# Nanobody swaps on a helical face of a PadR family regulator

The binder covered a helical stretch near the C-terminus of a PadR family transcriptional regulator from Micrococcales. This surface mixed leucines, histidines and an alanine with the charged side chains of two glutamates and an arginine. The binder was a nanobody (VHH), and residues here are numbered sequentially along each chain, not by an antibody scheme.

Target sequence: MTIDWVSELTRAALPRAILTVLSTQQQHGYAMLELLKRHGFERIKGGTLYPLLRRLEEQGLVGHSWEHDASGPGRKVFSLTLLGHEELERSTLAWNHMTDTLASLRTGHQDIS

Starting nanobody: QVQLVETGGGLVQAGGSLRLSCAASGNTSGIVRMGWYRQAPGKQRELVAAIMLSGGTFYADSVQGRFTISRDNAKNAVYLQMNSLTPEDTAVYFCNALAYSREDFNEKYDYWGQGTQVTVSS

Computed backbone of the complex, before any changes:
Amino acid sequence: MTIDWVSELTRAALPRAILTVLSTQQQHGYAMLELLKRHGFERIKGGTLYPLLRRLEEQGLVGHSWEHDASGPGRKVFSLTLLGHEELERSTLAWNHMTDTLASLRTGHQDIS
Amino acid sequence: QVQLVETGGGLVQAGGSLRLSCAASGNTSGIVRMGWYRQAPGKQRELVAAIMLSGGTFYADSVQGRFTISRDNAKNAVYLQMNSLTPEDTAVYFCNALAYSREDFNEKYDYWGQGTQVTVSS
């Protein structure tokens, strides 16, 4: 049995990646999907992205607004809330901690407390 | 435990400027956000400005363009430069820090300073 490390790491990283994209600029879903694909989330699809965005909205981490003009239907634009920014910071600390922990195991580190 | 000490409040005439400072001491690891809230008499405490550990900033609509938040990571300090002050800015200003536990990052801690009075006269 071979571990699909990209799949496993993507599952763990995807919520944080969404928060990261939105931390720099609000985005509608197609732009977000394209940005994620170009930056290494090549297998992501709308069927994965949009349910996750909905969950992040339910948690208050992501909000949305409608961009609307007089001639057409509005399109949903996602943005990061203050809580979302705080969660991004928290997740970054947690991610860095795990990275450091894994590095410690390679050196036979004695920091087991 | 984090202690927050505000300085820089006082009385200023409308159109004037003030700079608030807040120094954090104690166990400051895990702080992800620092910022300023204010509370006028009879009103609820409201967010004025916040700065993330990563440098991102937030401002209430009422202060956008007039107030600037910044931080000095070496001093564990945050500053609020308040320009073009009006009487509506009169309030007690509180420094706030949001932190998470270092062990599992699941426990959230809010720390507050004692507040400093800002009074803007017409």
């Amino acid at each position: 049995m071979t571990i699909d490390w990209v799949s496993e790491l993507t599952r763990a990283a995807l919520p944080r990646a969404i928060l990261t994209v939105l931390s720099t600029q609000q985005q509608h879903g197609y732009a977000m999907l394209e940005l994620l694909k170009r930056h290494g989330f090549e297998r992501i699809k709308g069927g994965t992205l949009y349910p996750l965005l909905r969950r992040l909205e339910e948690q208050g981490l992501v909000g949305h607004s409608w961009e609307h003009d007089a001639s057409g239907p509005g399109r949903k634009v996602f943005s990061l809330t203050l809580l979302g920014h705080e969660e991004l910071e928290r997740s970054t600390l947690a991610w860095n901690h795990m990275t450091d922990t894994l590095a410690s195991l390679r050196t036979g580190h004695q920091d087991i407390s | 435990q984090v202690q927050l000490v505000e300085t820089g409040g006082g009385l200023v005439q409308a159109g004037g400027s003030l700079r608030l400072s807040c120094a954090a001491s104690g166990n400051t690891s895990g702080i992800v956000r620092m910022g300023w809230y204010r509370q006028a008499p009879g009103k609820q405490r409201e967010l004025v400005a916040a700065i993330m550990l990563s440098g991102g900033t937030f401002y209430a609509d009422s202060v956008q363009g007039r107030f600037t938040i910044s931080r000095d990571n070496a001093k564990n300090a945050v500053y609020l430069q308040m320009n073009s002050l009006t009487p509506e800015d009169t309030a007690v200003y509180f420094c706030n820090a949001l932190a998470y536990s270092r062990e599992d990052f699941n426990e959230k801690y809010d720390y507050w300073g004692q507040g400093t009075q800002v009074t803007v006269s017409s």

At the start, the nanobody's CDR2 loop lay over target Leu82, His85 and Glu89. CDR1 met target Glu86, Glu89 and Leu93, while CDR3 ran along target Glu86, Arg90, Leu93, Ala94 and His97.

All structures and effects on binding described here came from computational prediction, not from experiments. Every swap was in the nanobody, and each mutant was built on the running best and compared with it.

## Tyr100 to Gln

Swapping Tyr100 to Gln in CDR3 was computed to be unfavorable. The tyrosine had rested against target Arg90, but the mutant could not be placed reliably on the target, so its contacts were unknown. An aromatic ring offers arginine a broad, flat surface, which glutamine probably could not replace. The starting design remained the running best.

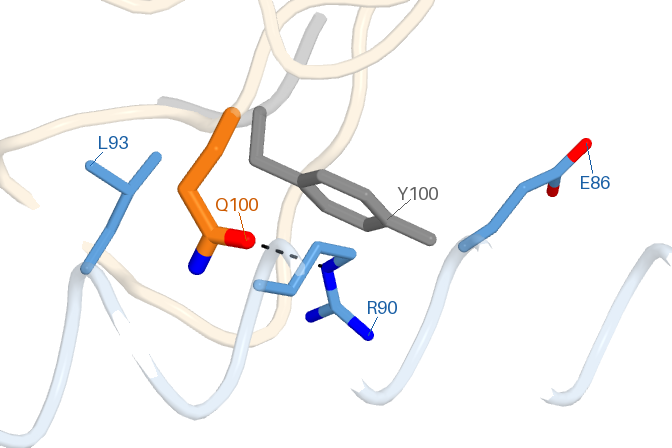
Tyr100 to Gln near target Glu86, Arg90 and Leu93, with the old side chain in gray, the new one in orange and target residues in blue. The close-ups each come from a single predicted structure, whose polar contacts are dashed; a bond that most other predictions lack is treated as absent in the text.

## Met52 to Asn

Met52 to Asn, in CDR2, left the score about level and was not kept. Methionine had touched target His85 and Glu89, whereas the shorter asparagine reached only Glu89. The pose shifted, and nanobody Leu53 gained a backbone hydrogen bond to target Glu89 and contacts with Thr92 and Leu93. Meanwhile, nanobody Phe58 left target Leu82 and nanobody Leu98 left target Glu86. Gains and losses may have cancelled.

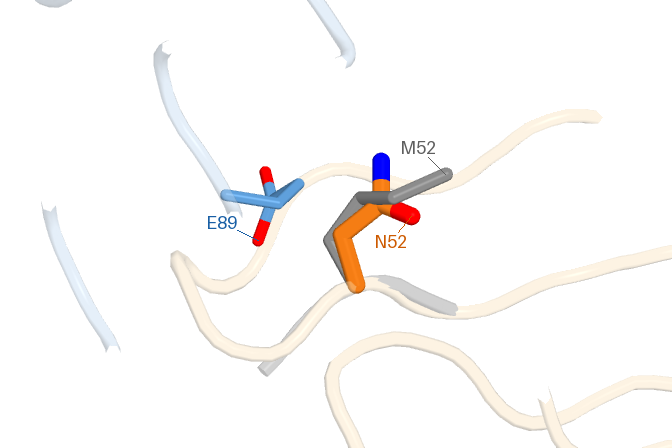
Met52 to Asn beside target Glu89, with the old binder laid onto the new pose.

## Gly56 to Phe

The mutant carrying Gly56 to Phe was superior by the score and became the running best. With no side chain, this CDR2 glycine had made no lasting contact. The new ring lay against target His85, and nanobody Met52 extended its contacts to target Leu82 and Glu86. Covering the histidine with an aromatic ring plausibly made use of previously unoccupied surface.

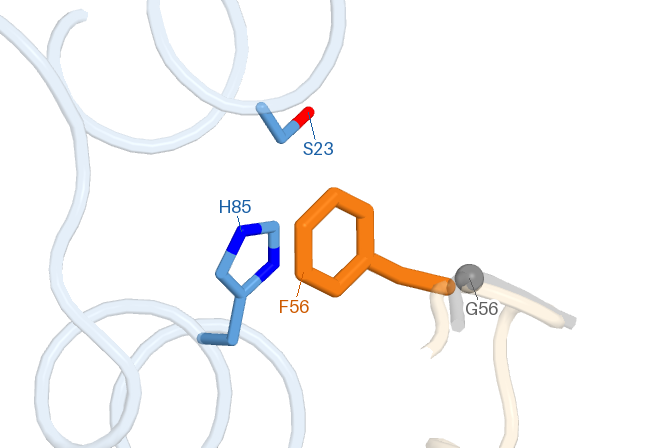
Gly56 to Phe with target Ser23 and His85.

## Phe56 to Leu and Phe58 to Leu

Together, Phe56 to Leu and Phe58 to Leu were predicted to be severely damaging. The two CDR2 rings had covered target His85 and Leu82, respectively, and without them no trustworthy arrangement of the complex emerged. Leucine is also hydrophobic, so ring size or flatness may have mattered, though the loss could not be divided between the positions. Both phenylalanines stayed.

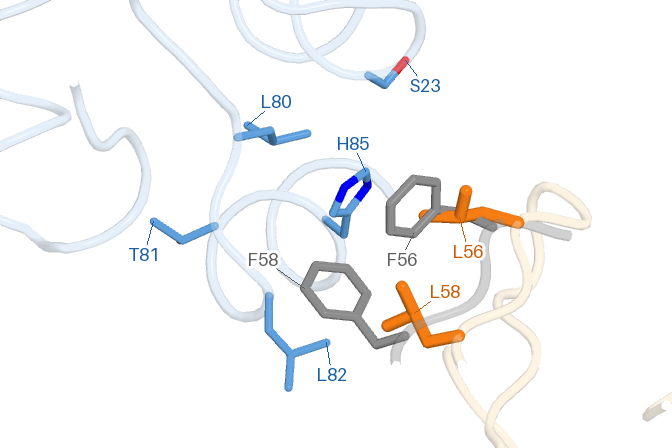
Phe56 to Leu and Phe58 to Leu near target Leu82 and His85.

## Phe105 to Arg

Phe105 to Arg, in CDR3, proved inferior by the score and was dropped. Phenylalanine had spanned target Leu93, Ala94 and His97, while its backbone hydrogen-bonded to target Arg90. Arginine preserved that bond but, of the other three, touched only Ala94. A positive charge was probably a poor match for a largely nonpolar patch beside another arginine.

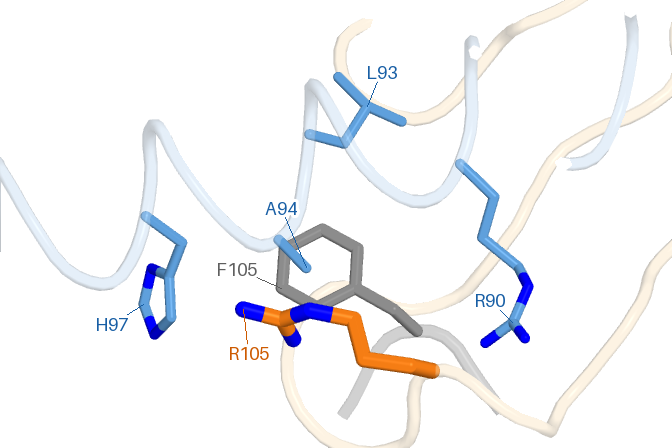
Phe105 to Arg among target Arg90, Leu93, Ala94 and His97.

## Met52 to Val and Arg102 to Glu

The pairing of Met52 to Val with Arg102 to Glu was computed to be favorable, and both swaps entered the running best. Valine retained target His85 and Glu89 but gave up methionine's contacts with Leu82 and Glu86. Nearby, nanobody Phe56 picked up target Leu82 and nanobody Leu53 met target Glu89. In CDR3, residue 102 only grazed target His97 before and after. A compact valine may have let CDR2 settle, but the charge reversal could also have contributed, and neither swap was tested alone.

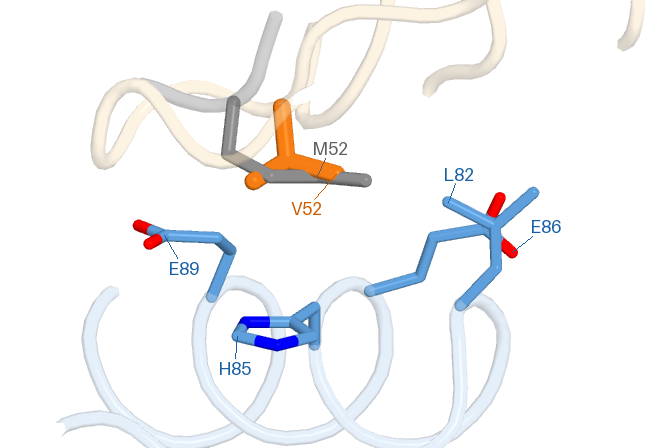
Met52 to Val with target Leu82, His85, Glu86 and Glu89.

## Leu98 to Ser

Leu98 to Ser was predicted to be tolerated, with no clear gain, so leucine stayed. This CDR3 residue had leaned on target Glu86, and the small serine made no persistent contact. Nanobody Lys108 formed a new salt bridge with the same glutamate, which may have compensated.

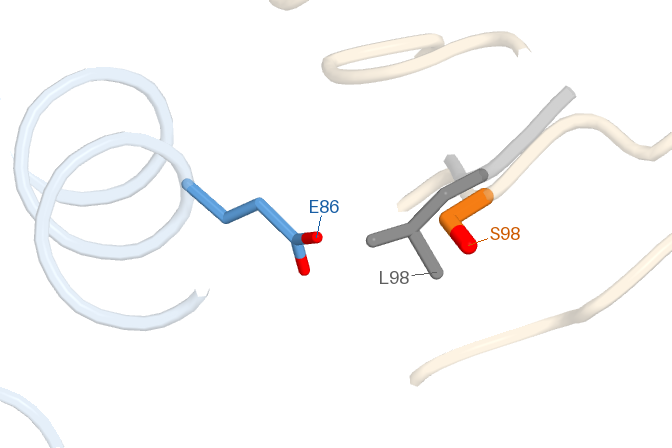
Leu98 to Ser beside target Glu86.

## Ser54 to Leu

The score marked Ser54 to Leu as inferior, and the swap was discarded. Serine in CDR2 had hydrogen-bonded to target Glu89 through both backbone and side chain. Leucine kept the backbone bond but replaced the hydroxyl's bond with simple contact. A bulky nonpolar group against a carboxylate was the likely cost.

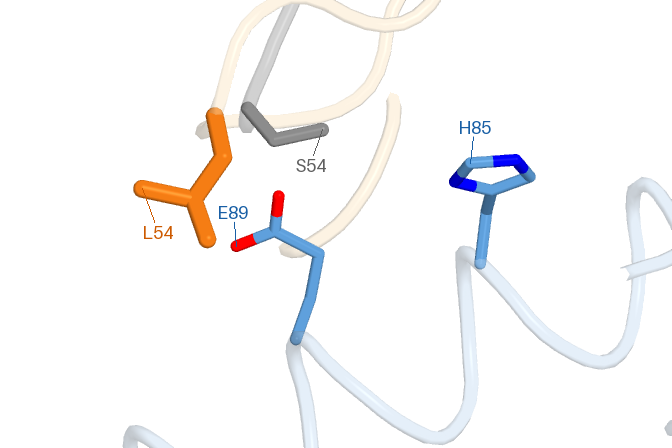
Ser54 to Leu near target His85 and Glu89.

## Val52 to Phe and Phe105 to Leu

Combining Val52 to Phe with Phe105 to Leu was computed to be unfavorable, and neither was retained. Phe52 added target Leu82 and Glu86 to valine's contacts, while Leu105 held target Arg90, Leu93 and Ala94 but lost His97. Nanobody Val32 and Tyr100 gained target Leu93, and nanobody Lys108 paired with target Glu86. However, nanobody Arg33, Leu53 and Phe56 lost their packing against target Glu86, Glu89 and Leu82, respectively. The large ring at 52 may have displaced its neighbors, although either swap could have been responsible.

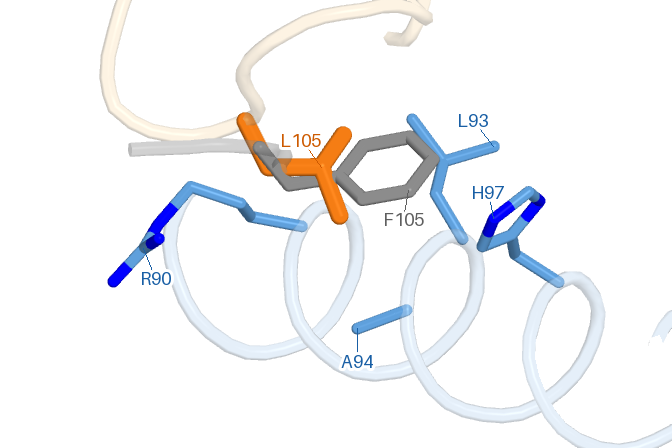
Phe105 to Leu with target Arg90, Leu93, Ala94 and His97.

## Arg33 to Lys

In CDR1, Arg33 to Lys was computed to be roughly neutral. Lysine reproduced both the close contact and the salt bridge with target Glu86, suggesting that either long, positive side chain could serve. The running best kept arginine.

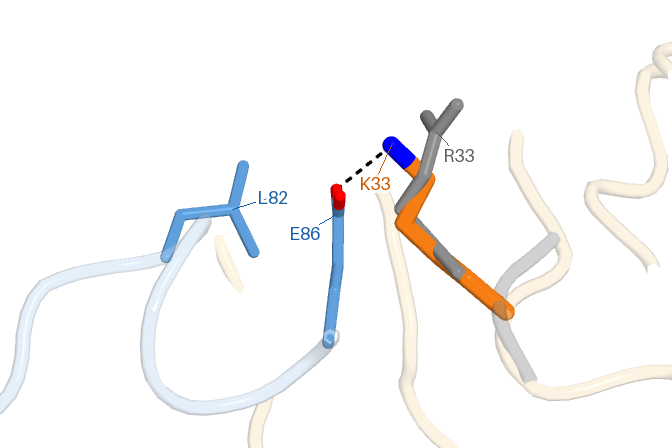
Arg33 to Lys near target Leu82 and Glu86.

## Val32 to Pro and Phe56 to Val

A mutant with Val32 to Pro and Phe56 to Val was predicted to be damaging and was set aside. Proline in CDR1 still touched target Glu89, while Val56 kept target His85 but lost Leu82. Nanobody Phe58 gained target Thr81 and His85, and nanobody Tyr100 bonded to the backbone of target Glu86. Both hydrogen bonds from nanobody Ser54 to target Glu89 disappeared. The smaller residue at 56 or the rigid proline could have unsettled CDR2.

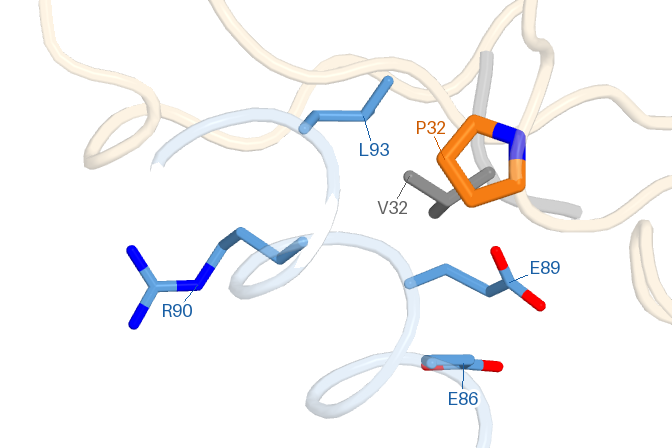
Val32 to Pro with target Glu86, Glu89, Arg90 and Leu93.

## Phe105 to Val

Phe105 to Val was predicted to be advantageous and was carried into the running best. Valine kept the backbone bond to target Arg90 and the contacts with Leu93 and Ala94, and it also nestled against Arg90. It no longer reached target His97, which nanobody Glu103 now met. The short, branched side chain perhaps fitted closer to the helix. The gain came despite the loss of side-chain hydrogen bonds from nanobody Ser54 to target Glu89 and from nanobody Asn106 to target Arg90.

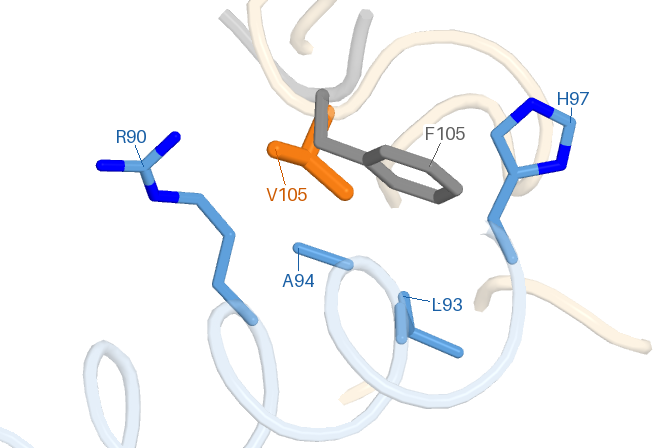
Phe105 to Val among target Arg90, Leu93, Ala94 and His97.

## Glu102 to Tyr

Glu102 to Tyr made little difference to the score and was not adopted. Glutamate had only brushed target Leu93 and His97. Tyrosine lay against target Leu93, Asn96 and His97, hydrogen-bonding to the backbone of the last two and to target Asp100. The contacts did not explain why so much added interaction brought no predicted benefit.

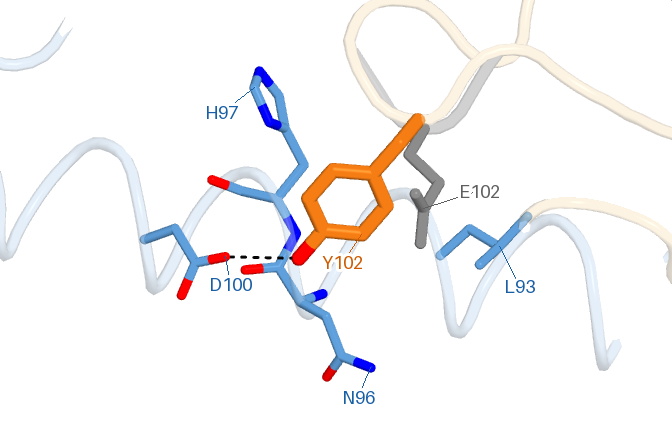
Glu102 to Tyr with target Leu93, Asn96, His97 and Asp100.

## Phe58 to Tyr

The swap of Phe58 to Tyr was predicted to be tolerated, without improving on the running best. Either ring sat against target Leu82, and the added hydroxyl found no partner on the target. The shared ring apparently did the work, and phenylalanine was retained.

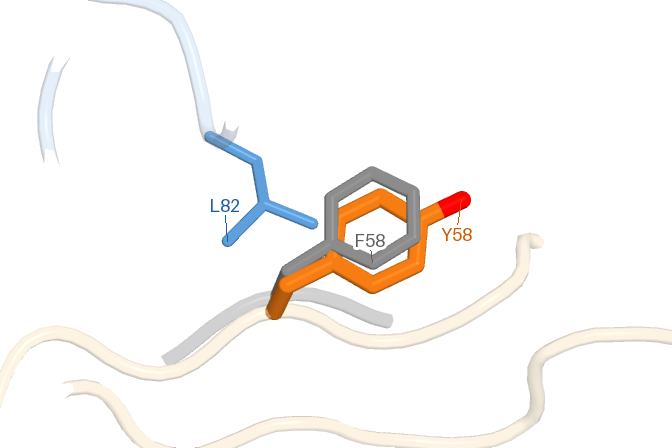
Phe58 to Tyr beside target Leu82.

## Leu53 to Arg and Asn106 to Asp

Leu53 to Arg with Asn106 to Asp scored about the same as the running best, which stood. In CDR2, arginine touched target Glu89 as leucine had, without forming a salt bridge. In CDR3, aspartate turned a marginal contact with target Arg90 into a salt bridge. Exposed ion pairs often yield little, because both charges must give up some surrounding water, and that may have applied here.

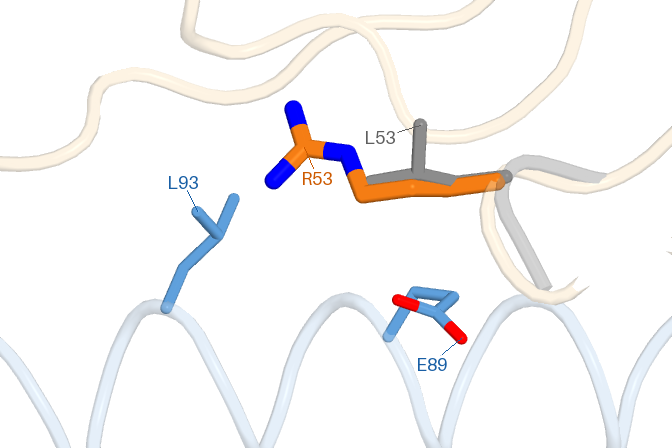
Leu53 to Arg near target Glu89 and Leu93.

## Thr28 to Ile and Asn106 to Asp

No clear change was computed for Thr28 to Ile with Asn106 to Asp, and neither was carried forward. Residue 28 in CDR1 had no stable contact with the target in either form. Asp106 again bridged to target Arg90, which asparagine had scarcely reached. Seen with two different companion swaps, this ion pair seemed to add little.

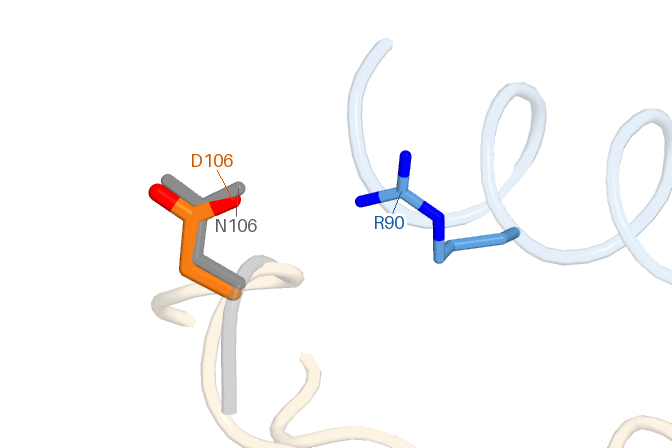
Asn106 to Asp beside target Arg90.

## Phe56 to Leu

On its own, Phe56 to Leu was inferior by the score, so the ring stayed. Leucine touched target His85 but no longer Leu82. Although nanobody Phe58 gained target His85, nanobody Val52 lost its contact with target Glu89 and nanobody Ser54 lost its backbone bond to it. This suggested that the ring at 56 both covered the target and helped position the rest of CDR2.

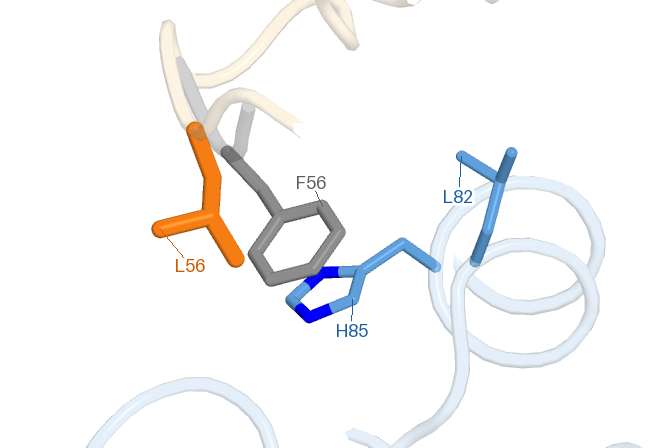
Phe56 to Leu with target Leu82 and His85.

## Val105 to Asp

Val105 to Asp was computed to be unfavorable, and valine was kept. Aspartate maintained the backbone bond and contact with target Arg90 and added a salt bridge, but it lost target Leu93 and Ala94. As with arginine at this position, a charged side chain appeared to be a poor substitute for nonpolar coverage.

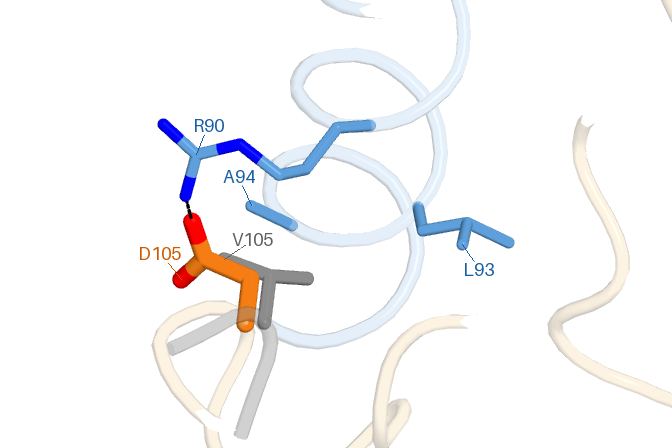
Val105 to Asp with target Arg90, Leu93 and Ala94.

## The overall best design

The best design carried Met52 to Val, Gly56 to Phe, Arg102 to Glu and Phe105 to Val. It was far superior to the starting nanobody by the score, and its interface was predicted with confidence.

Final nanobody: QVQLVETGGGLVQAGGSLRLSCAASGNTSGIVRMGWYRQAPGKQRELVAAIVLSGFTFYADSVQGRFTISRDNAKNAVYLQMNSLTPEDTAVYFCNALAYSEEDVNEKYDYWGQGTQVTVSS

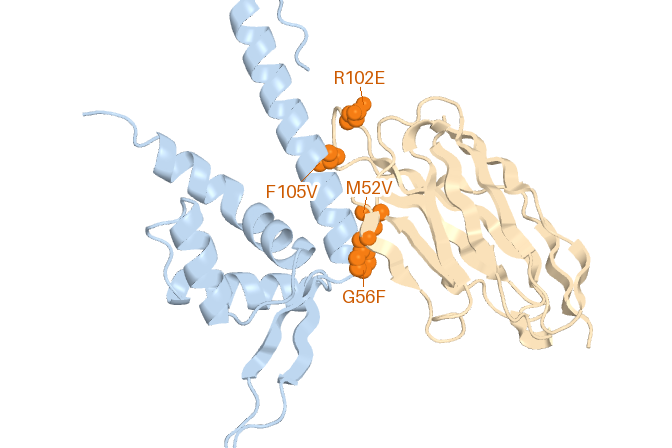
The final complex, with the target in pale blue, the binder in pale orange and side chains that differ from the start as orange spheres.

## What the predictions favored on this target

Over target Leu82 and His85, the predictions favored aromatic rings in CDR2: phenylalanine at nanobody position 56 and phenylalanine or tyrosine at 58. Valine at 52 accompanied a gain, though its own share was unresolved. Target Glu89 suited a serine at nanobody position 54, whose backbone supplied a hydrogen bond, and target Glu86 paired equally well with arginine or lysine at nanobody position 33.

In CDR3, the predictions favored tyrosine over glutamine at 100, against target Arg90. At 105 they favored a compact, nonpolar valine covering target Leu93 and Ala94, with its backbone bonded to Arg90.

The choices to avoid, by prediction, were smaller aliphatic residues in place of the CDR2 rings, leucine at 54, loss of the ring at 100 and a charge of either sign at 105. Extra hydrogen bonds from 102 and a salt bridge from 106 brought no clear computed gain, so the fit of a few side chains seemed to matter more than added polar contacts.